Editing a minibinder against a RelE/ParE family toxin

The target is a type II toxin-antitoxin system toxin of the RelE/ParE family, from Cyclobacteriaceae, and the binder is a helical protein of 94 residues. All structures and binding changes here come from computational prediction, and none is measured.

Target sequence: MGKPEIIWDVKARNSLKKQIDHIKKDSLQAAEKIRDDIFDILDDLPANPLKFPSDKFKTDNDGNSRAFEKHGLRIAYLVSESYIKILRVRHVKQEPQQY

Starting design: MKKLKKYSLNRRAFDIQSELDDQKLSKEEKKKQKKEAEKRLVEIFKEVAPEDVDKIKSMDFNEKILLMAKVFEDKPDELLFEALRLAYIIKRGQ

This is the structural model for those sequences.
């Protein structure tokens, strides 16, 4: 009776790393807190995968593409039977685009 | 039941991948580390799950991760994280 596994689109993982590395240049402590806060949310997500709203930037969204914002980052994910896939990570100041 | 190892595994996997991405290795160095990691992963499986040694040699990355989550369920976390790191090194060297 497993909970869905979190998996990552490669571009999403790279984008999160890039954002964290940028913050680290100014403050290691801030970068670690932001990483920890995001992973705290992700670690709790399988227990309630639909708790965050549908992602308004996802074309033809059936309600399973969701997103949350934390520390100025928007994290979009897809809910499936056996996994939660992190689709996109962007800074909220970036021009939003449909995908 | 929620899997604390699985949630910790996701964060640890992110950290492992970040560390490996920061390494500036040539293609040849990556292939050398892949061969060494394959040998070490087999050694670990001979100890913890000898019946799965031949399977781990032929599995793709995602299959390896799923098998390791099962096989290392009752093992020290440090051993699982060593095996996980080896799996990522193997993937990088392909």
């Amino acid at each position: 009776m497993g909970k869905p596994e979190i998996i990552w689109d490669v571009k999403a993982r790279n984008s999160l790393k890039k954002q964290i590395d940028h913050i680290k240049k100014d403050s290691l402590q801030a970068a670690e807190k932001i990483r920890d806060d995001i992973f705290d949310i992700l670690d709790d997500l399988p227990a309630n995968p639909l708790k965050f709203p549908s992602d308004k930037f996802k074309t033809d969204n059936d309600g399973n593409s969701r997103a949350f914002e934390k520390h100025g980052l928007r994290i979009a994910y897809l809910v499936s039977e056996s996994y939660i896939k992190i689709l996109r990570v962007r800074h909220v100041k970036q021009e939003p685009q449909q995908y | 039941m929620k899997k604390l190892k699985k949630y910790s595994l996701n964060r640890r996997a992110f950290d492992i991948q970040s560390e490996l991405d920061d390494q500036k290795l040539s293609k040849e160095e990556k292939k050398k580390q892949k061969k060494e990691a394959e040998k070490r992963l087999v050694e670990i499986f001979k100890e913890v799950a000898p019946e799965d040694v031949d399977k781990i040699k032929s599995m793709d990355f995602n299959e390896k991760i799923l098998l390791m989550a099962k096989v290392f369920e009752d093992k020290p976390d440090e051993l699982l994280f060593e095996a996980l790191r080896l799996a990522y090194i193997i993937k990088r060297g392909q």

The starting design lays its first helix against two helices and a strand of the target. Binder Phe14 sits among target Leu16, Ile20, Phe39 and the long side chains of Arg13 and Lys17. Nearby, binder Asn10 rests on target Ile6 and Phe39 and hydrogen bonds to Trp8, while binder Gln17 and Ser18 lean on target Arg13 and Lys17, respectively.

Salt bridges surround this patch. Binder Arg11 pairs with target Asp36, and binder Asp15, Asp21 and Asp22 pair with target Arg35, Arg13 and Lys17, in that order. Like charges meet too: binder Arg11 lies near target Arg35, and binder Asp22 near target Asp21. Each design below is made from the best so far, the incumbent, and compared with it.

Design 1. With binder Tyr7 to His, Phe14 to Leu and Gln17 to Leu, the design is predicted to fall far short of the incumbent. It has no reliable placement on the target, so we can reason only from the old contacts. Tyr7, in a loop, makes no lasting contact, whereas Phe14 fills the central hydrophobic patch and Gln17 lies against target Arg13. Leucine is smaller than phenylalanine and may leave that patch underfilled, although the three edits cannot be judged separately.

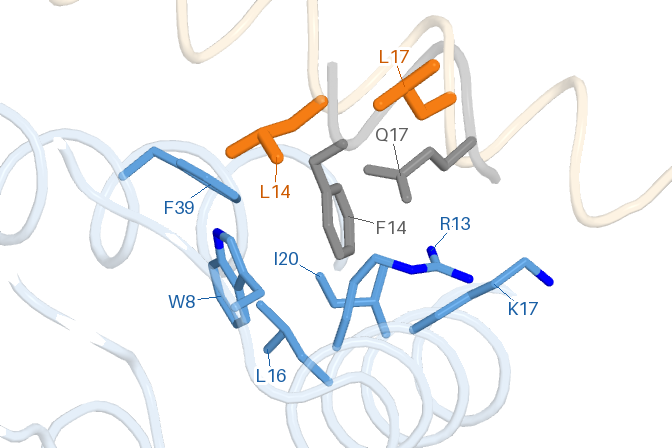
Phe14 to Leu and Gln17 to Leu, laid onto the earlier pose near target Arg13, Leu16, Ile20 and Phe39, with old side chains gray, new ones orange and target residues blue. The close-ups each come from a single predicted structure, whose polar contacts are dashed; the description keeps to bonds found in a majority of the models.

Design 2. On this prediction, binder Asn10 to Thr and Ser18 to Val would make binding much weaker. Again no dependable pose emerges. Threonine is polar but shorter than asparagine, and may not reach target Trp8 to form the hydrogen bond. Valine replaces a small serine beside target Lys17. Both new residues branch at the beta carbon, which helices tend to disfavor, so either could contribute.

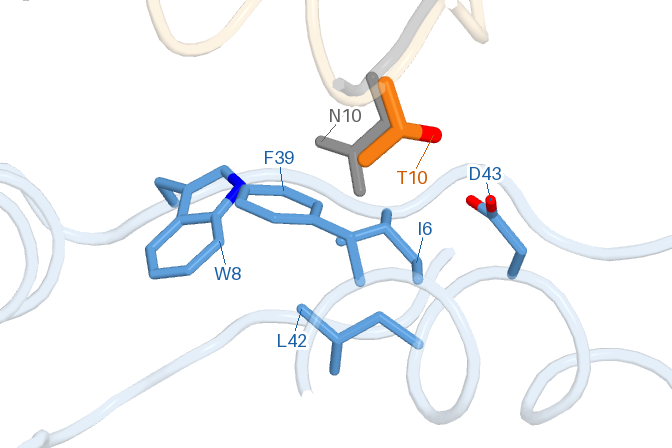
Asn10 to Thr, with target Ile6, Trp8 and Phe39.

Design 3. For the variant with binder Lys6 to Asn, Asp21 to Gln and Asp22 to Gln, the expected strength of binding shrinks sharply. Its position on the target is uncertain. Lys6 has no regular partner, but the two aspartates pair with target Arg13 and Lys17. Neutral glutamines would relieve the repulsion from target Asp21 at the price of those salt bridges, and the result suggests a poor exchange.

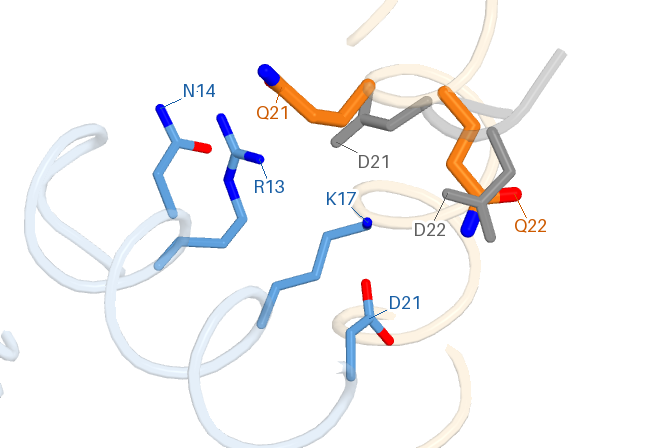
Asp21 to Gln and Asp22 to Gln, with target Arg13, Lys17 and Asp21.

Design 4. What binder Ser8 to Thr, Gln17 to Tyr and Glu19 to Lys do, in the model, is boost binding greatly. Ser8 has no settled contact, but Thr8 reaches from its loop to touch and hydrogen bond to target Asp43. Tyr17 keeps the contact with target Arg13, adds Lys17 and hydrogen bonds to Asn14. Tyrosine suits such a surface because its ring can lie along the carbon chains of basic residues while its hydroxyl finds a polar partner. Position 19 has no lasting contact before or after.

The pose also shifts: binder Asp21 trades target Arg13 for Lys17, and binder Asn62, in the fourth helix, meets target Ile7. The gain belongs to the set as a whole, and all three edits carry forward in the new incumbent.

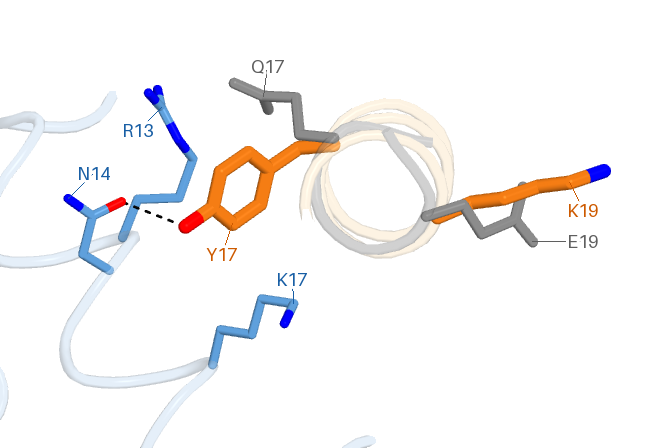
Gln17 to Tyr and Glu19 to Lys, with target Arg13, Asn14 and Lys17.

Design 5. Given binder Asn10 to Pro and Phe14 to Trp, the design is computed to underperform the incumbent by a wide margin. Trp14 keeps the phenylalanine's neighbors and adds target Trp8 and Arg35. Pro10 still touches target Ile6 and Phe39 but loses the hydrogen bond to Trp8, and binder Tyr17 loses its hold on target Arg13, Asn14 and Lys17. Proline cannot donate a hydrogen bond and constrains the backbone, making it a plausible culprit, though this pair of edits cannot establish that.

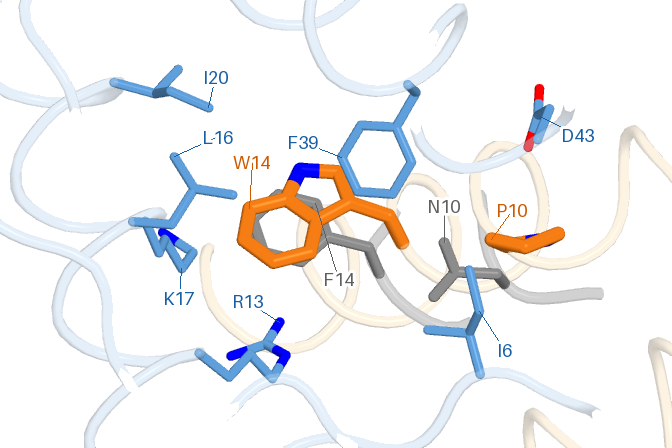
Phe14 to Trp and Asn10 to Pro, with target Ile6, Arg13, Leu16, Lys17 and Phe39.

Design 6. Binder Thr8 to Leu, Asn10 to Leu and Leu66 to Met would, by prediction, make binding far weaker. No trustworthy pose results. The leucine side chains cannot make the hydrogen bonds that Thr8 and Asn10 form with target Asp43 and Trp8. Methionine also puts a more flexible chain where Leu66 rests on the target's strands at Glu5, Ile7 and Tyr83. Added hydrophobicity appears to be no substitute for well-placed polar groups.

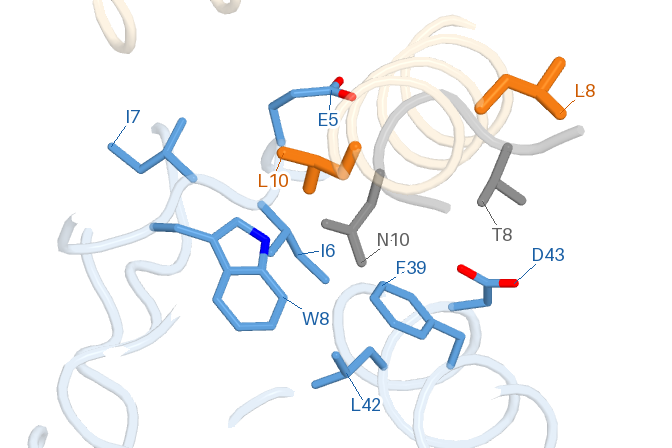
Asn10 to Leu and Thr8 to Leu, laid onto the earlier pose near target Ile6, Trp8, Phe39 and Asp43.

Design 7. For binder Phe14 to Trp, Ile56 to Val and Lys91 to Glu, the modelled strength of binding grows. The larger ring at position 14 gains target Trp8 and gives up Ile20, while keeping Arg13, Leu16, Lys17 and Phe39. In the fifth helix, Glu91 forms a salt bridge with target Arg13, where lysine offered a like charge and no stable contact. Position 56 stays off the interface.

The ring and the new charge are both reasonable sources of the gain, which comes despite binder Asp21 now lying near target Asp21. Tryptophan is evidently acceptable here, which points further toward proline, or the pairing with it, as the trouble in design 5. This design becomes the incumbent.

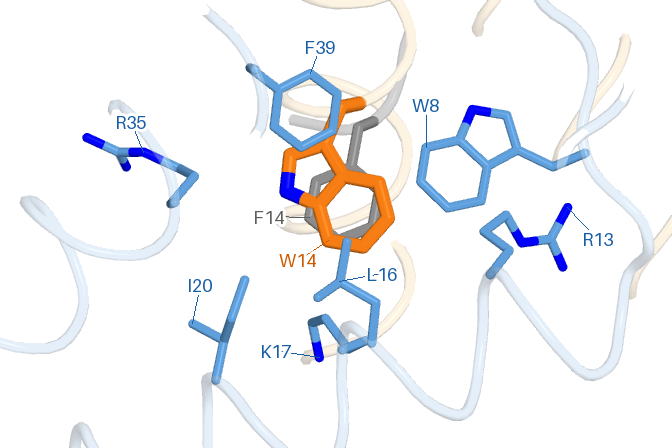
Phe14 to Trp, with target Trp8, Arg13, Leu16, Lys17, Ile20 and Phe39.

Design 8. The predicted effect of binder Asn62 to Tyr and Tyr88 to Gln is to reduce binding. In the incumbent, Asn62 touches target Ile7 and hydrogen bonds to the backbone of Trp8, the sort of bond a small amide makes readily with a strand. Tyr62 keeps only the Ile7 contact. Gln88 loses the tyrosine's contact with target Arg13, and binder Leu66 comes away from target Glu5. Either edit could account for the decline.

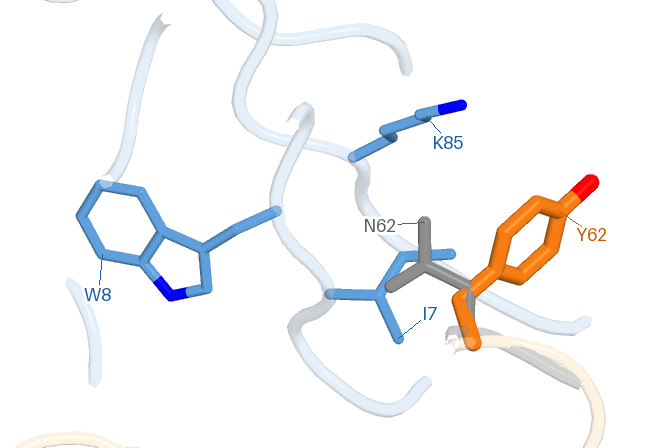
Asn62 to Tyr, with target Ile7, Trp8 and Lys85.

Design 9. With binder Arg11 to Glu, Asn62 to Phe and Leu66 to Tyr, the design trails the incumbent badly in the prediction. It cannot be placed with confidence. By now Arg11 rests on target Phe39 and forms salt bridges with Asp36, Asp40 and Asp43, so a glutamate would face a cluster of its own charge. The other edits remove the amide that bonds to the target's backbone and put bulky rings against its strands, which may compound the damage.

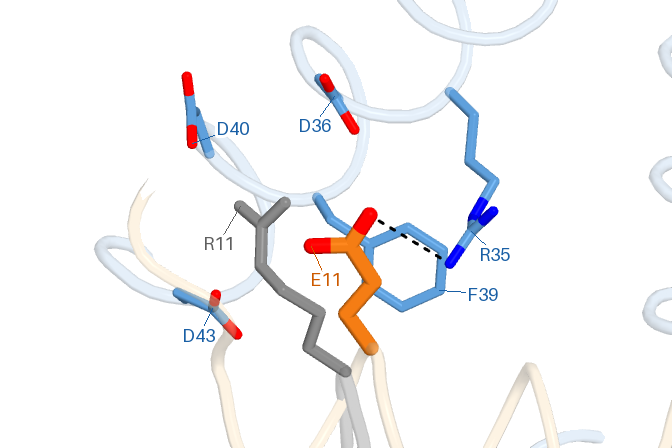
Arg11 to Glu, with target Asp36, Phe39, Asp40 and Asp43.

Design 10. On this prediction, binder Leu9 to Gln and Arg11 to Ala would leave binding much weaker. Leu9 only grazes target Glu5, and Gln9 has no persistent contact. Ala11 still touches target Phe39, but the salt bridges to the acidic cluster vanish. Binder Asn10 switches its hydrogen bond from target Trp8 to Asp43, and binder Tyr17 lets go of target Arg13 and Asn14. New salt bridges from binder Asp15 and Asp21 do not appear to compensate. Simply removing the positive charge may therefore be costly.

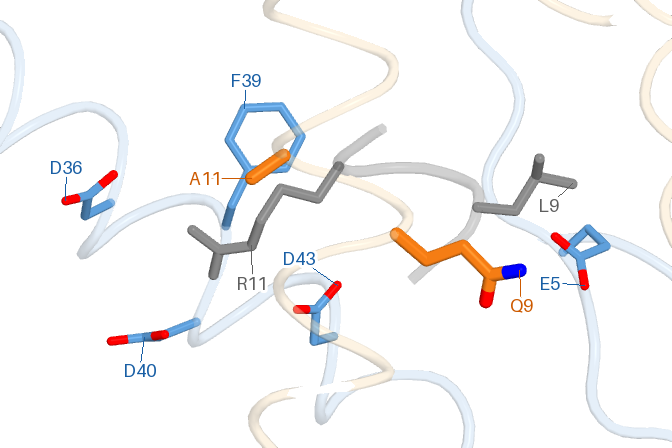
Arg11 to Ala and Leu9 to Gln, with target Glu5, Asp36, Phe39, Asp40 and Asp43.

Design 11. For binder Trp14 to Phe and Ala69 to Gly, the computed strength of binding drops. Phe14 regains target Ile20 but loses Trp8, and Gly69 lacks the methyl group that touches target Glu5. The hydrogen bonds from binder Thr8 and Asn10 also disappear. This fits a preference for tryptophan at position 14, but glycine can loosen the fourth helix, so the comparison is not clean.

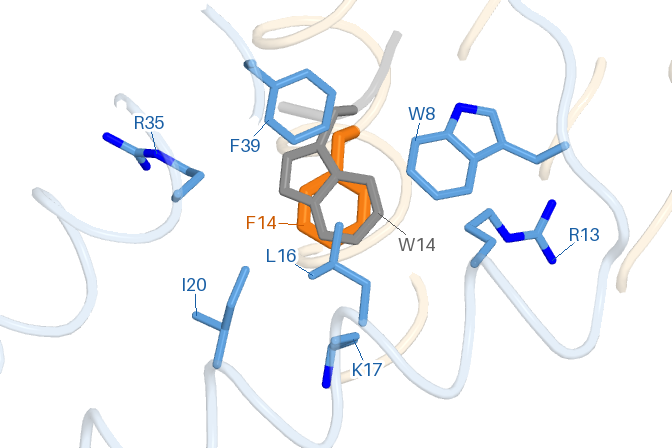
Trp14 to Phe, with target Trp8, Arg13, Leu16, Ile20 and Phe39.

Design 12. What binder Leu9 to Ser, Arg11 to Trp and Leu66 to Met do is cut predicted binding steeply. Trp11 lies against target Arg35 and Phe39 but has no charge to offer the aspartates. Ser9 touches target Ile6 instead of Glu5, and Met66 keeps the leucine's partners. The pose moves, with binder Thr8 leaving target Asp43 for Glu5 and binder Asn10 leaving target Ile6. The lost arginine is the likeliest cause, in line with designs 9 and 10.

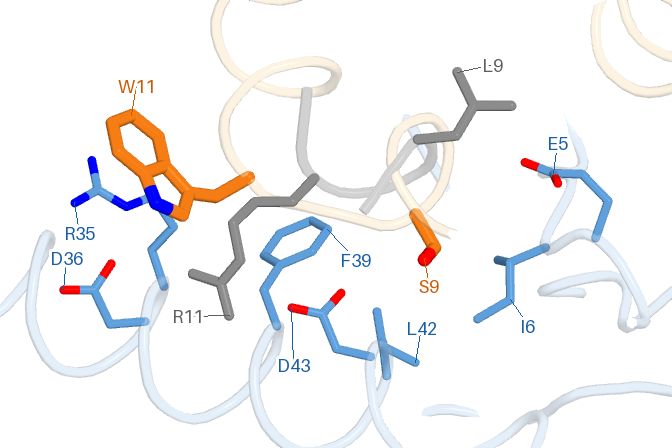
Arg11 to Trp and Leu9 to Ser, with target Ile6, Arg35, Asp36, Phe39 and Asp43.

Design 13. Carrying binder Ser58 to Lys and Phe61 to Tyr, the design is predicted to outperform the incumbent. Position 58 has no regular target contact with either residue, and position 61 only brushes target Arg13 before and after. Elsewhere, binder Leu9 settles onto target Glu5, binder Ser18 eases off target Lys17, and the Asp21 residues of the two chains move apart. The edited residues' own contacts do not explain the gain. Both edits carry forward in the new incumbent.

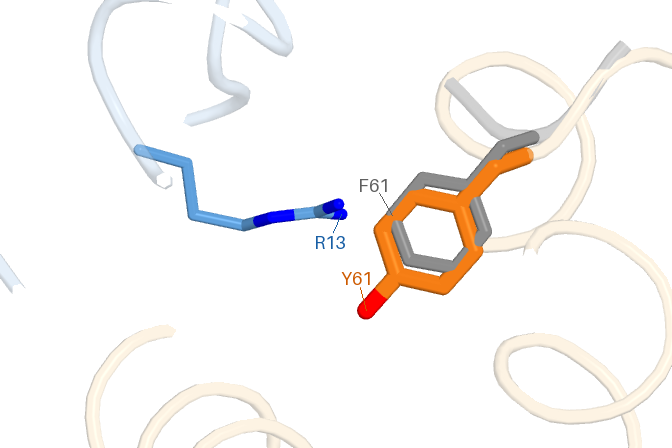
Phe61 to Tyr, with target Arg13.

Design 14. Binder Lys6 to Thr, Asn10 to Ala and Tyr17 to Glu would make binding weaker in the model. Position 6 remains without a partner. Ala10 keeps target Ile6 but loses Phe39 and the hydrogen bond to Trp8. Glu17 forms a salt bridge with target Lys17 while giving up Arg13 and Asn14. Binder Asp22 loses its own bridge to that lysine, so the new pairing may merely replace an old one, and binder Trp14 also parts from target Arg13.

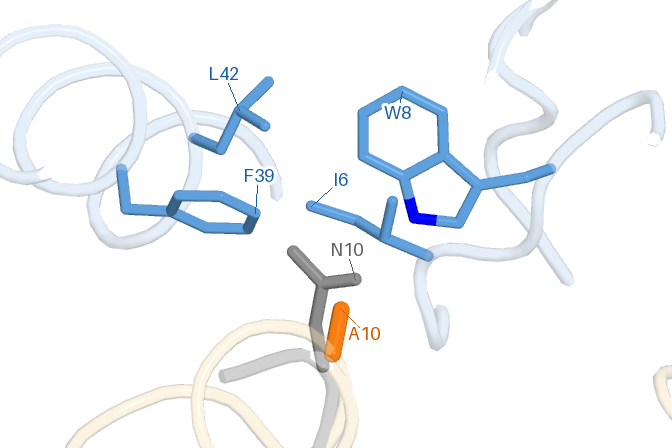
Asn10 to Ala, with target Ile6, Trp8 and Phe39.

Design 15. For binder Leu9 to Phe, Leu66 to Ile and Glu91 to Tyr, the expected strength of binding falls a long way. Phe9 keeps the contact with target Glu5, whereas Ile66 loses it and retains Ile7 and Tyr83. Tyr91 touches target Val10 but gives up the salt bridge with Arg13. That lost charge pair and the altered shape at position 66 may both matter, and a new contact between binder Ile65 and target Ile7 does not offset the loss.

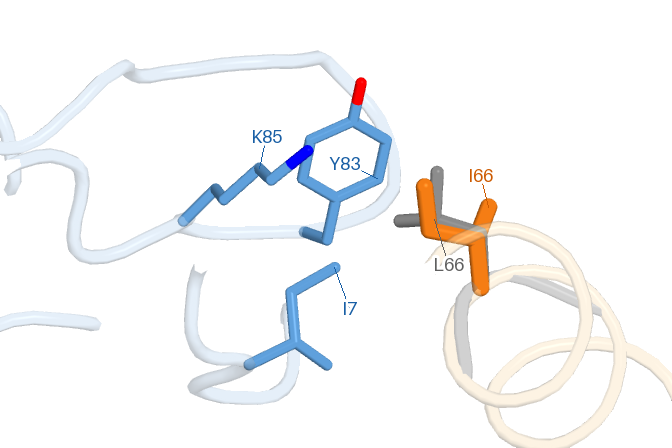
Leu66 to Ile, with the old binder laid onto the new pose near target Ile7, Tyr83 and Lys85.

Design 16. What binder Thr8 to Ser, Ser18 to Glu and Val56 to Ile do, as computed, is leave binding about as it was. Ser8 keeps the hydrogen bond to target Asp43 without threonine's additional packing. Glu18 lies more fully against target Lys17 than serine does and forms salt bridges with Lys24 and Arg35, while position 56 stays clear of the target. Exposed salt bridges often add little because their charges are already well solvated, or a gain and a loss may cancel here. The incumbent stays.

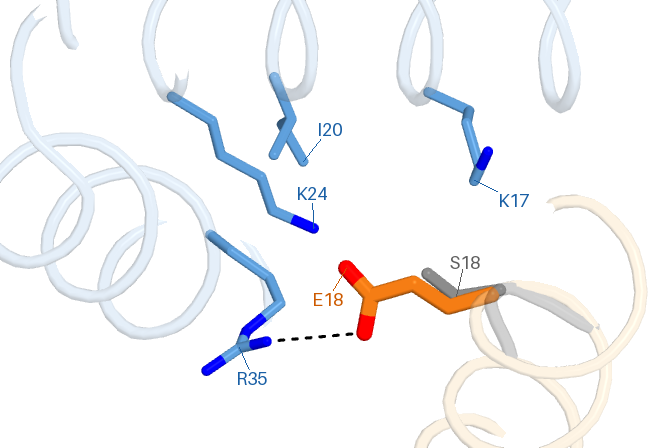
Ser18 to Glu, with target Lys17, Lys24 and Arg35.

The best design overall is design 13, which has a confidently modelled interface and is predicted to bind far better than the start. It carries Ser8 to Thr, Phe14 to Trp, Gln17 to Tyr, Glu19 to Lys, Ile56 to Val, Ser58 to Lys, Phe61 to Tyr and Lys91 to Glu.

Final design: MKKLKKYTLNRRAWDIYSKLDDQKLSKEEKKKQKKEAEKRLVEIFKEVAPEDVDKVKKMDYNEKILLMAKVFEDKPDELLFEALRLAYIIERGQ

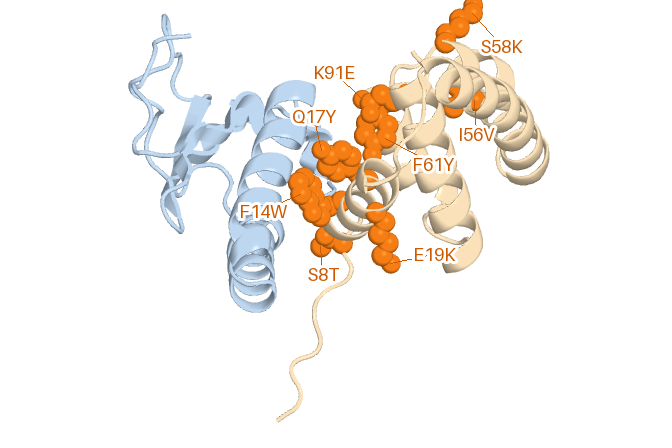
The whole final complex, with the target pale blue, the binder pale orange and the side chains that differ from the start as orange spheres.

What does this target want? Since every design combines edits, preferences at single positions remain inferences. The predictions favor a large aromatic at binder position 14, with tryptophan reaching target Trp8, Leu16 and Phe39, and tyrosine at 17 along target Arg13, Asn14 and Lys17. They favor a hydroxyl at 8 for target Asp43, asparagines at 10 and 62 for hydrogen bonds to target Trp8, and Leu66 and Ala69 against the strands.

Charges should complement the surface, with arginine at binder position 11 facing target Asp36, Asp40 and Asp43, and acids at 21, 22 and 91 facing target Lys17 and Arg13. The predictions argue against removing or reversing those charges, shrinking the residue at 14, and trading the hydrogen-bonding side chains at 8, 10 and 62 for hydrophobic or bulky ones.